Designing a minibinder for a bacterial quinone oxidoreductase

The surface this binder covers on FMN-dependent NADH:quinone oxidoreductase 1 from Bacillus cereus has two main parts. One is a helix presenting a tyrosine among polar side chains. The other is a strand and loop offering another tyrosine, small residues and exposed backbone.

Target sequence: MSKVLFVKANDRPAEQAVSSKMYETFVSTYKEANPNTEITELDLFALDLPYYGNIAISGGYKRSQGMELTAEEEKAVATVDQYLNQFLEADKVVFAFPLWNFTVPAPLITYISYLSQAGKTFKYTANGPEGLVGGKKVVVLGARGSDYSSEQMAPMEMAVNYVTTVLGFWGITNPETVVIEGHNQYPDRSQQIVEEGLENVKKVAAKF

Starting binder, 93 residues: SRKAIRSMVRQTLERIKASVSGELRDFMQHLIDKYMKLLGDPDATDDEVIEIIISAIEDLYILDPDPGVYFLLKPPLRAAQERAAAYRRRHHH

Predicted structure:
Amino acid sequence: MSKVLFVKANDRPAEQAVSSKMYETFVSTYKEANPNTEITELDLFALDLPYYGNIAISGGYKRSQGMELTAEEEKAVATVDQYLNQFLEADKVVFAFPLWNFTVPAPLITYISYLSQAGKTFKYTANGPEGLVGGKKVVVLGARGSDYSSEQMAPMEMAVNYVTTVLGFWGITNPETVVIEGHNQYPDRSQQIVEEGLENVKKVAAKF
Amino acid sequence: SRKAIRSMVRQTLERIKASVSGELRDFMQHLIDKYMKLLGDPDATDDEVIEIIISAIEDLYILDPDPGVYFLLKPPLRAAQERAAAYRRRHHH
Repeated sequence: MSKVLFVKANDRPAEQAVSSKMYETFVSTYKEANPNTEITELDLFALDLPYYGNIAISGGYKRSQGMELTAEEEKAVATVDQYLNQFLEADKVVFAFPLWNFTVPAPLITYISYLSQAGKTFKYTANGPEGLVGGKKVVVLGARGSDYSSEQMAPMEMAVNYVTTVLGFWGITNPETVVIEGHNQYPDRSQQIVEEGLENVKKVAAKF
Repeated sequence: SRKAIRSMVRQTLERIKASVSGELRDFMQHLIDKYMKLLGDPDATDDEVIEIIISAIEDLYILDPDPGVYFLLKPPLRAAQERAAAYRRRHHH
């Protein structure tokens, strides 16, 4: 039996946000088709995710070297471990997020920072870095109100590109990606864009 | 040579240490002391030297989580690889 982890990075409800609609559509389709699968849903905005900063970095180094940690460092490292181990145990992972200010919402940046650990998601070798989790099946669900497909806009899309770049570093080089875009830029086509995109989400969920 | 490889690693880590302050500078000193001891062990094999340098890259990533830290120690790593390969060619059977 596969262990499946669903990661939601939008605090807006589905009636207000396309990435939330994509998330709910994927989860409901998958659960209906896989009623006996072990599923964990992670709502990042509902969690207390302390920034990945100096306390976590220093605590991680001290622990790796057998040094004594402060109480704050112990807590920070334990939080990182909790989410890292949850991710490592999952056979399948789904990320759902909007594009806000060119990239992903801040909690997803923090969550990804917890996961990017040498010896866990990737390692260094004599020939360079090598991913350690390429056996995981990953789906990326991205939503953006503007159309980023043009030559001028594509370089400014740093949400899906950020997530897929990091996944590639961890060895997940061909994640299935579903994007719904342009639904605000093209108001006369908005309903069609979203409906067609959600049908694609259902198809990907049925094959996952 | 082993001495040249060890010196290349020290030089890199000392430059990083010189650019930081406070607790991070102390961690850099600890990292320097650790790897100078490990790389100074005359009993380490050529393959062990390679793994020691990789371990130094991973420790550096903990303190500076920029994947590009690999490139800072790539030159001594390549030198260690060349040394191990040259030894195997002379003793390979």

The binder's second and third helices meet the target helix around Tyr61, while its third and fourth meet the strand and loop around target Tyr124. Each variant is compared with the parent, the best design so far. All structures and outcomes here come from computational prediction, and real binding may differ.

The first variant combines Ile54Asn, Asp59His and Arg78Tyr, and predicted binding is far weaker. In the parent, Ile54 lies against target Tyr124, Thr125 and Ala126, Asp59 hydrogen bonds to target Gln65, and Arg78 has no lasting contact. The variant cannot be placed reliably, so the loss of a hydrophobic patch or polar partner is only a possible cause.

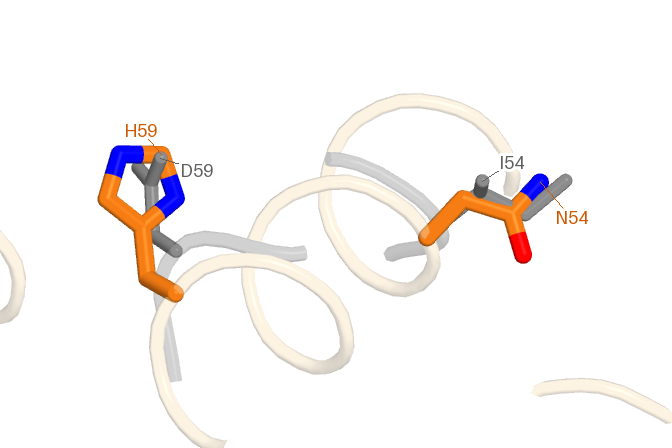
Ile54Asn and Asp59His, with the old binder overlaid on the new pose; close-ups show old side chains in gray, new ones in orange and any target residues in blue. The close-ups each come from a single predicted structure, whose polar contacts are dashed; the description keeps to bonds found in a majority of the models.

With Tyr61Leu, Pro67Lys and Gln81Ala, predicted affinity falls sharply. The binder's Tyr61 hydrogen bonds to target Ser116 and touches Phe122 and Tyr124, whereas leucine, lacking a ring and hydroxyl, keeps only Tyr124. Lys67 reaches target Phe122 but loses proline's backbone hydrogen bond to Tyr124, and Ala81 gives up a bond to target Ala126. Any of these losses could contribute.

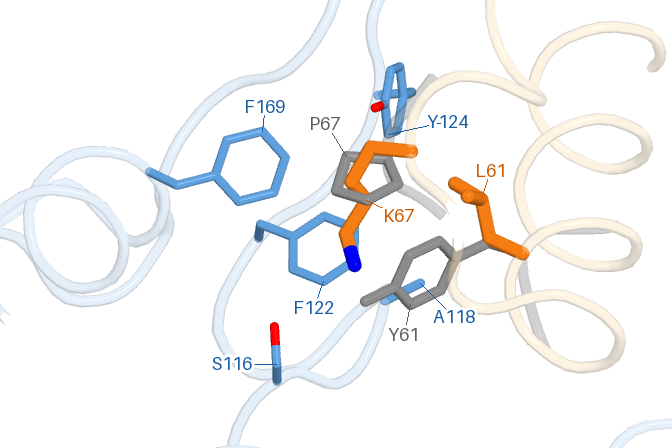
Tyr61Leu and Pro67Lys beside target Ser116, Phe122, Tyr124 and Phe169.

Ile62Thr with Pro65Leu underperforms heavily in silico. Position 62 still touches target Tyr61, and Leu65 adds target Tyr52 to proline's contact with target Ile57. The contacts do not explain the drop, though removing a rigid proline may loosen the binder's loop.

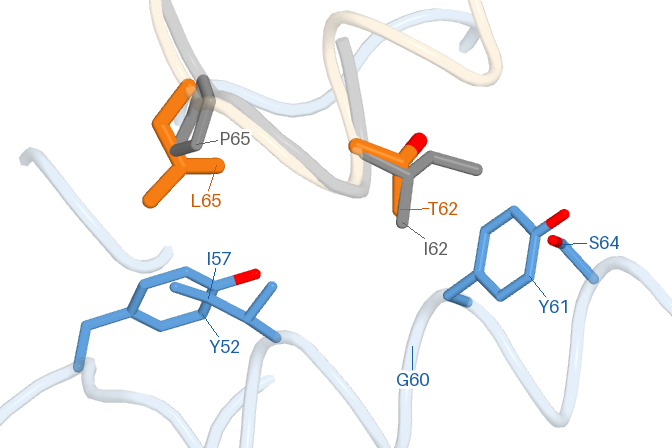
Ile62Thr and Pro65Leu with target Tyr52, Ile57 and Tyr61.

A variant carrying Tyr70Phe and Gln81Met is predicted to bind slightly better and becomes the parent. Phe70 stays against target Tyr124 and Gly128, and Met81 against Ala126, but each gives up a hydrogen bond to the target backbone. Polar groups must shed water to form such bonds, so nonpolar contact may serve at least as well here.

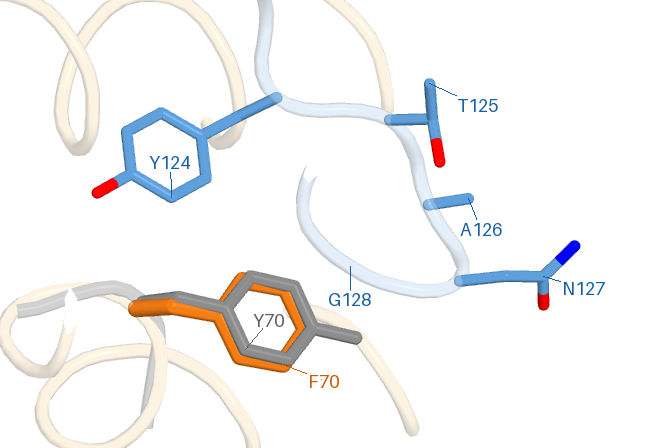
Tyr70Phe alongside target Tyr124 through Gly128.

Glu58Gln and Ile62Leu leave predicted affinity about level, so the parent stays. Gln58 retains target Ala118 but loses glutamate's contact and backbone bond with Tyr124, while Leu62 still meets target Tyr61. New contacts elsewhere, including binder Phe27 with target Met67, may compensate.

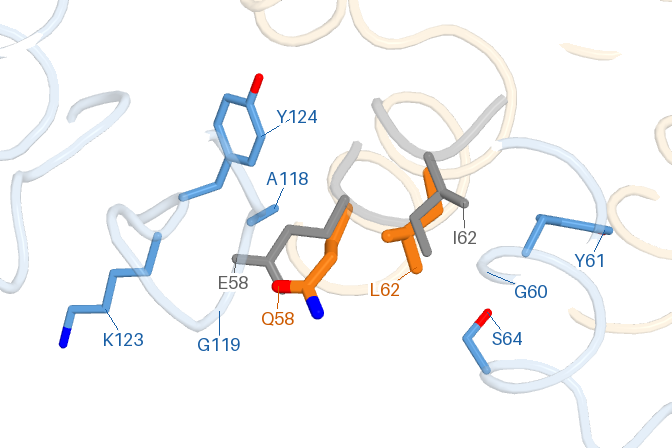
Glu58Gln and Ile62Leu near target Tyr61, Ala118 and Tyr124.

With Asp64Phe, Phe70Trp and Leu77Ile, predicted binding is stronger, and all three mutations are carried forward. The larger Trp70 adds contact with target Asn127 and a hydrogen bond to the Thr125 backbone. Ile77 touches target Ala126 as leucine did, position 64 has no stable contact either way, and binder Val69 now reaches target Tyr124. Broader coverage of the strand and loop may help, but no single mutation can be credited.

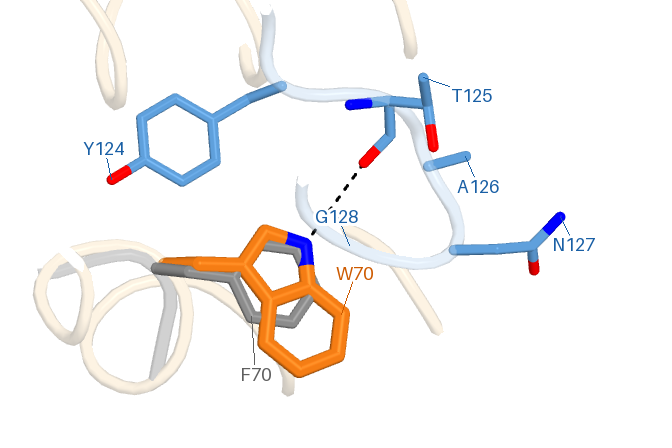
Phe70Trp beside target Tyr124, Thr125, Asn127 and Gly128.

Glu23Gln paired with the reversion Phe64Asp is predicted to bind worse. Neutral Gln23 hydrogen bonds to target Ser58 but cannot keep glutamate's salt bridge to Lys62. Binder Leu31 and Val69 also come away from target Tyr61 and Tyr124, respectively. The missing charge is a plausible cause, as is an indirect effect of position 64.

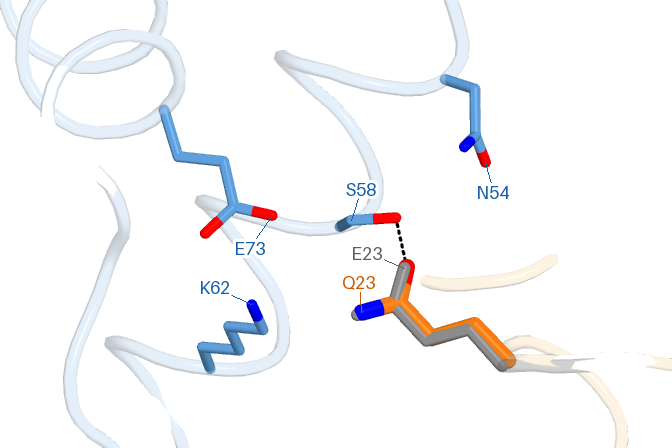
Glu23Gln among target Ser58, Lys62 and Glu73.

Predicted affinity falls steeply with Ile62Leu and Leu63Phe. Both positions still contact target Tyr61, but binder Glu23 loses its salt bridge and Phe27 leaves target Ser58 and Lys62. Since Leu62 was tolerated earlier, suspicion falls on the bulkier Phe63, which may displace the binder's second helix.

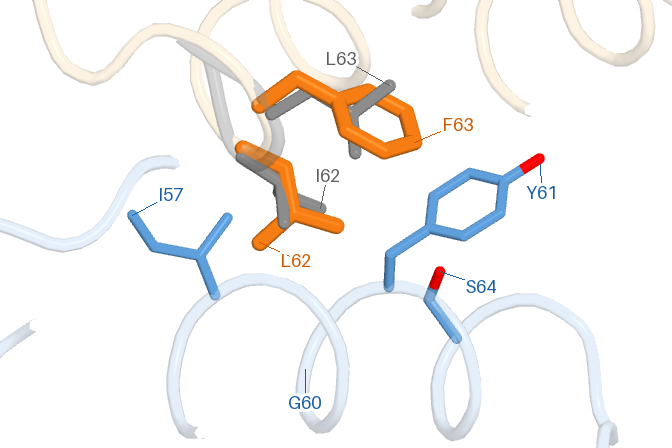
Ile62Leu and Leu63Phe with target Ile57, Gly60, Tyr61 and Ser64.

Glu23Arg, Ile54Ser and Tyr61Ser together greatly underperform the parent in silico. Arg23 pairs with target Glu73 but puts a positive charge beside Lys62, glutamate's former partner. Ser54 only grazes the stretch isoleucine covered, and Ser61 loses target Ser116 and Phe122. The serines are probably too short to fill these sites.

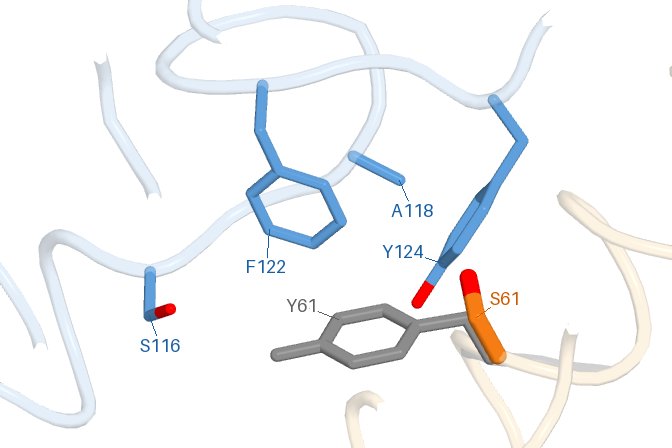
Tyr61Ser near target Ser116, Ala118, Phe122 and Tyr124.

For Leu31Phe with Pro67Val, predicted binding is weaker. Both keep their partners, target Tyr61 for position 31 and target Tyr124 and Phe169 for position 67. However, binder His30 loses its hydrogen bond to target Tyr61 and its contact with Gln65, and binder Val69 leaves Tyr124. The new shapes may be disturbing their neighbours.

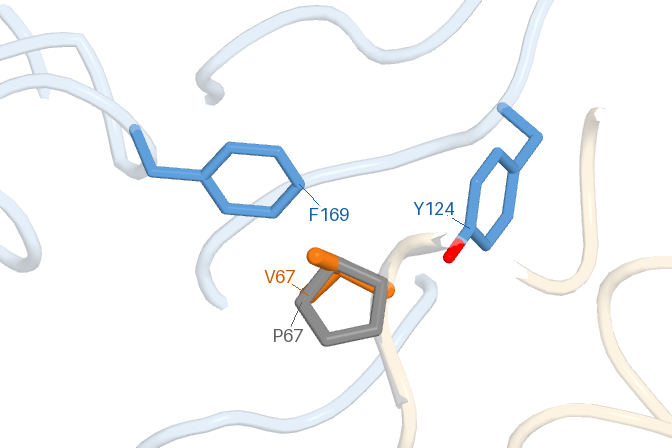
Pro67Val with target Tyr124 and Phe169.

The variant with His30Trp and Ile62Tyr is predicted to bind much worse. Trp30 hydrogen bonds to target Gln65 instead of Tyr61, and Tyr62 extends to target Ser64. Meanwhile binder Glu58 loses target Ala118 and its bond to the Tyr124 backbone, suggesting that larger rings against the helix spoil the fit nearby.

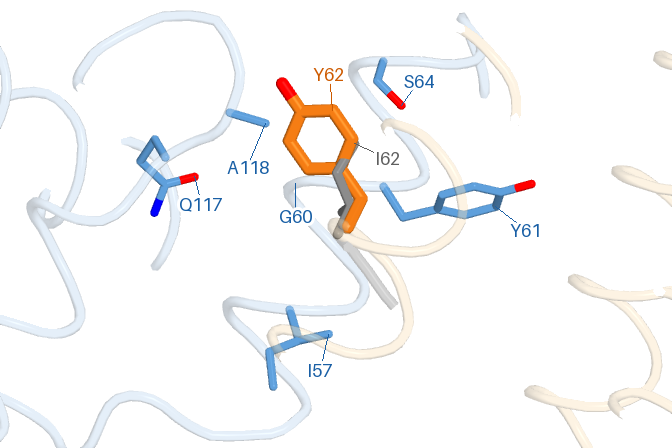
Ile62Tyr among target Tyr61, Ser64, Gln117 and Ala118.

Lys34Tyr, Ile54Tyr and Glu58Met bring a large fall in predicted affinity. They replace a hydrogen bond donor to target Gln65 and side chains that rest against target Tyr124. No dependable arrangement of the complex emerges, so crowding and lost polar bonds remain guesses.

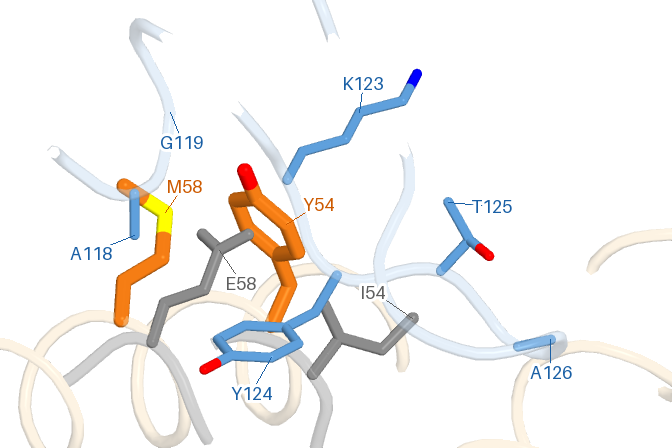
Ile54Tyr and Glu58Met with target Ala118, Tyr124, Thr125 and Ala126.

Asp66Gln with Phe71Asn slightly outperforms the parent in silico and replaces it. Before and after, position 66 only brushes target Tyr124 and position 71 makes no persistent contact. Binder Trp70 gains target Pro129 while losing its bond to Thr125, so the small benefit may be indirect.

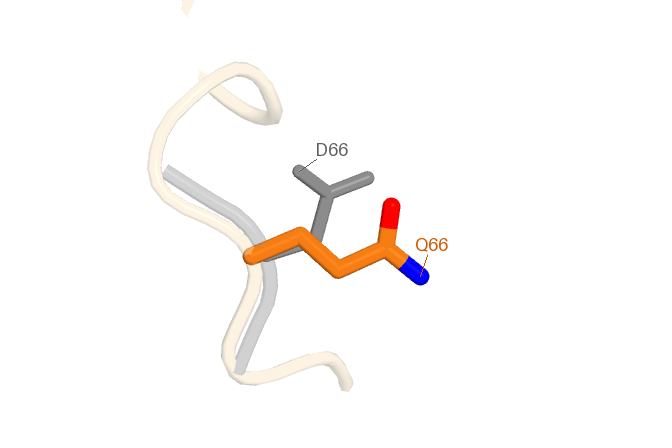
Asp66Gln, with no target residue near enough to draw.

Restoring starting residues through Trp70Tyr, Ile77Leu and Met81Gln leaves predicted binding essentially unchanged, and the parent is retained. Tyr70 trades contact with target Asn127 and Pro129 for hydrogen bonds to the Ala126 and Gly128 backbone. Gln81 bonds to target Ala126 and Asn127, and Leu77 stays on Ala126. This loop seems to accept polar bonding and nonpolar coverage about equally.

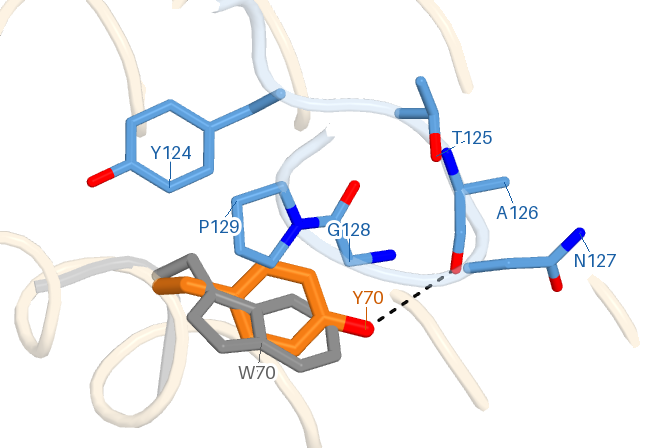
Trp70Tyr alongside target Tyr124 through Pro129.

Trp70Phe, Asn71Phe and Lys74Ala roughly match the parent in silico and are not kept. Phe70 loses target Pro129 but gains Ala126, while positions 71 and 74 still lack steady partners. A smaller aromatic ring appears sufficient in this combination.

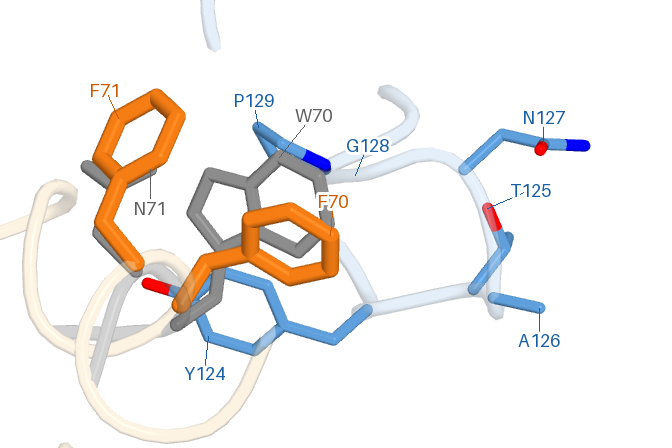
Trp70Phe and Asn71Phe with target Tyr124 through Pro129.

With Leu31Tyr and Glu58Phe, predicted binding is much weaker. The parent's Leu31 touches target Tyr61, and its Glu58 bonds to the target's Tyr124 backbone, which a phenylalanine side chain cannot do. Both replacements add bulk, but the variant's placement is too uncertain to separate their effects.

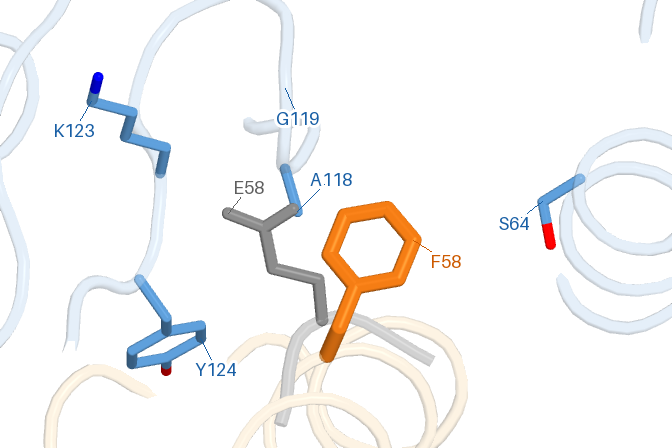
Glu58Phe near target Ser64, Ala118 and Tyr124.

Ser7Lys and Ile77Leu make little difference to predicted affinity, and the parent stands. Position 7 has no regular target contact, and leucine meets target Ala126 as isoleucine does, consistent with their similar size and chemistry.

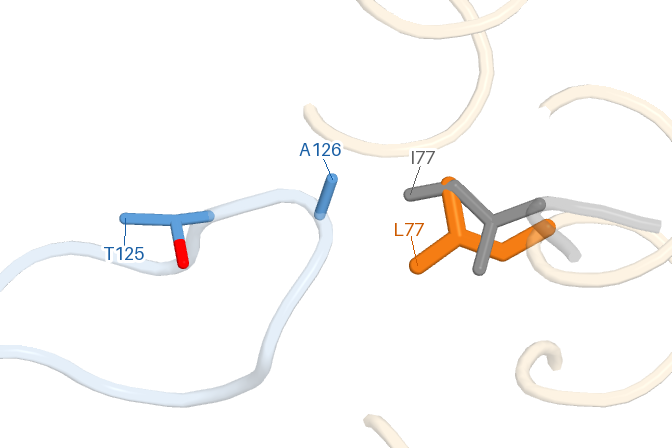
Ile77Leu beside target Thr125 and Ala126.

A variant with Arg6Lys and Ile62Thr is predicted to bind about as well as the parent, which stays. Position 6 remains off the interface and Thr62 keeps contact with target Tyr61, although binder Glu23 loses a hydrogen bond to target Ser58. This tolerance points to Pro65Leu as the likelier cause of the earlier drop, albeit in a different parent.

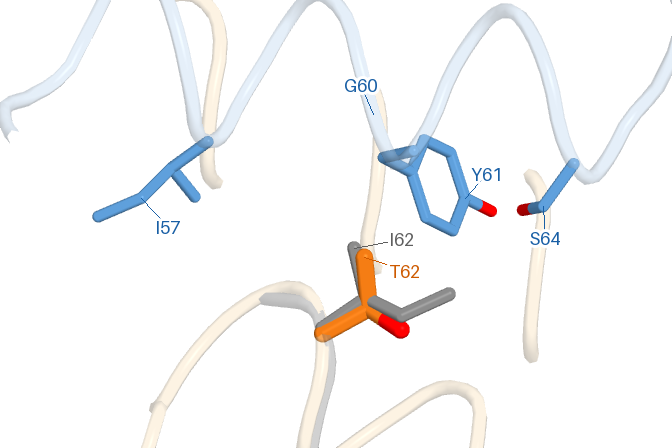
Ile62Thr with target Ile57, Gly60, Tyr61 and Ser64.

Predicted affinity holds steady with Arg2Lys and Gln11Glu, and neither is adopted. Both sit in the binder's first helix and make no sustained target contact before or after, which probably explains the indifference.

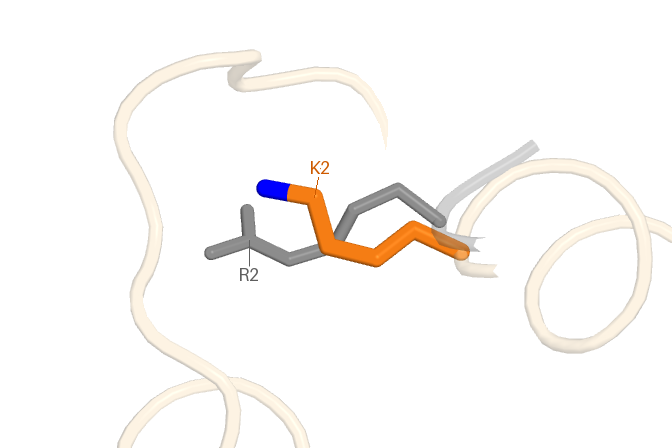
Arg2Lys, with no target residue close enough to show.

The best design overall is the parent formed by adding Asp66Gln and Phe71Asn. It also differs from the start by Asp64Phe, Tyr70Trp, Leu77Ile and Gln81Met. It is predicted to bind far better than the starting binder, with a confidently modelled interface.

Final sequence: SRKAIRSMVRQTLERIKASVSGELRDFMQHLIDKYMKLLGDPDATDDEVIEIIISAIEDLYILFPQPGVWNLLKPPIRAAMERAAAYRRRHHH

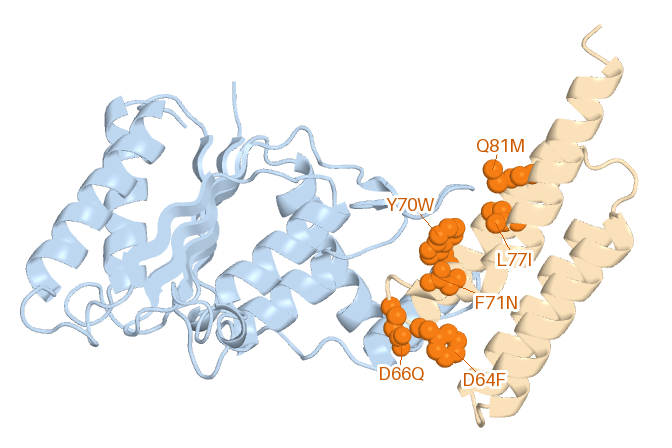
The final complex, with the target in pale blue, the binder in pale orange and side chains that differ from the start as orange spheres.

The predictions favor a binder that fits closely around both target tyrosines. At target Tyr61, that means nonpolar contact from binder Phe27, Leu31 and Leu63, and a modest side chain at 62, where isoleucine, leucine and threonine can each fit. Around them, binder His30 hydrogen bonds to that tyrosine, acidic Glu23 pairs with target Lys62, and Lys34 and Asp59 bond to target Gln65.

At target Tyr124, they favor the binder's hydrophobic Ile54 and Ile57, glutamate or perhaps glutamine at 58, and a tyrosine at 61 that reaches target Ser116. The target's loop is more forgiving, accepting any of the aromatic rings tried at binder position 70, isoleucine or leucine at 77, and methionine or glutamine at 81.

Because the mutations came in groups, the cautions are inferences. The predictions favor keeping the binder's prolines at 65 and 67 and its negative charge at 23, avoiding smaller side chains at 54 and 61, and avoiding added aromatic bulk at 30, 31, 54, 58, 62 and 63.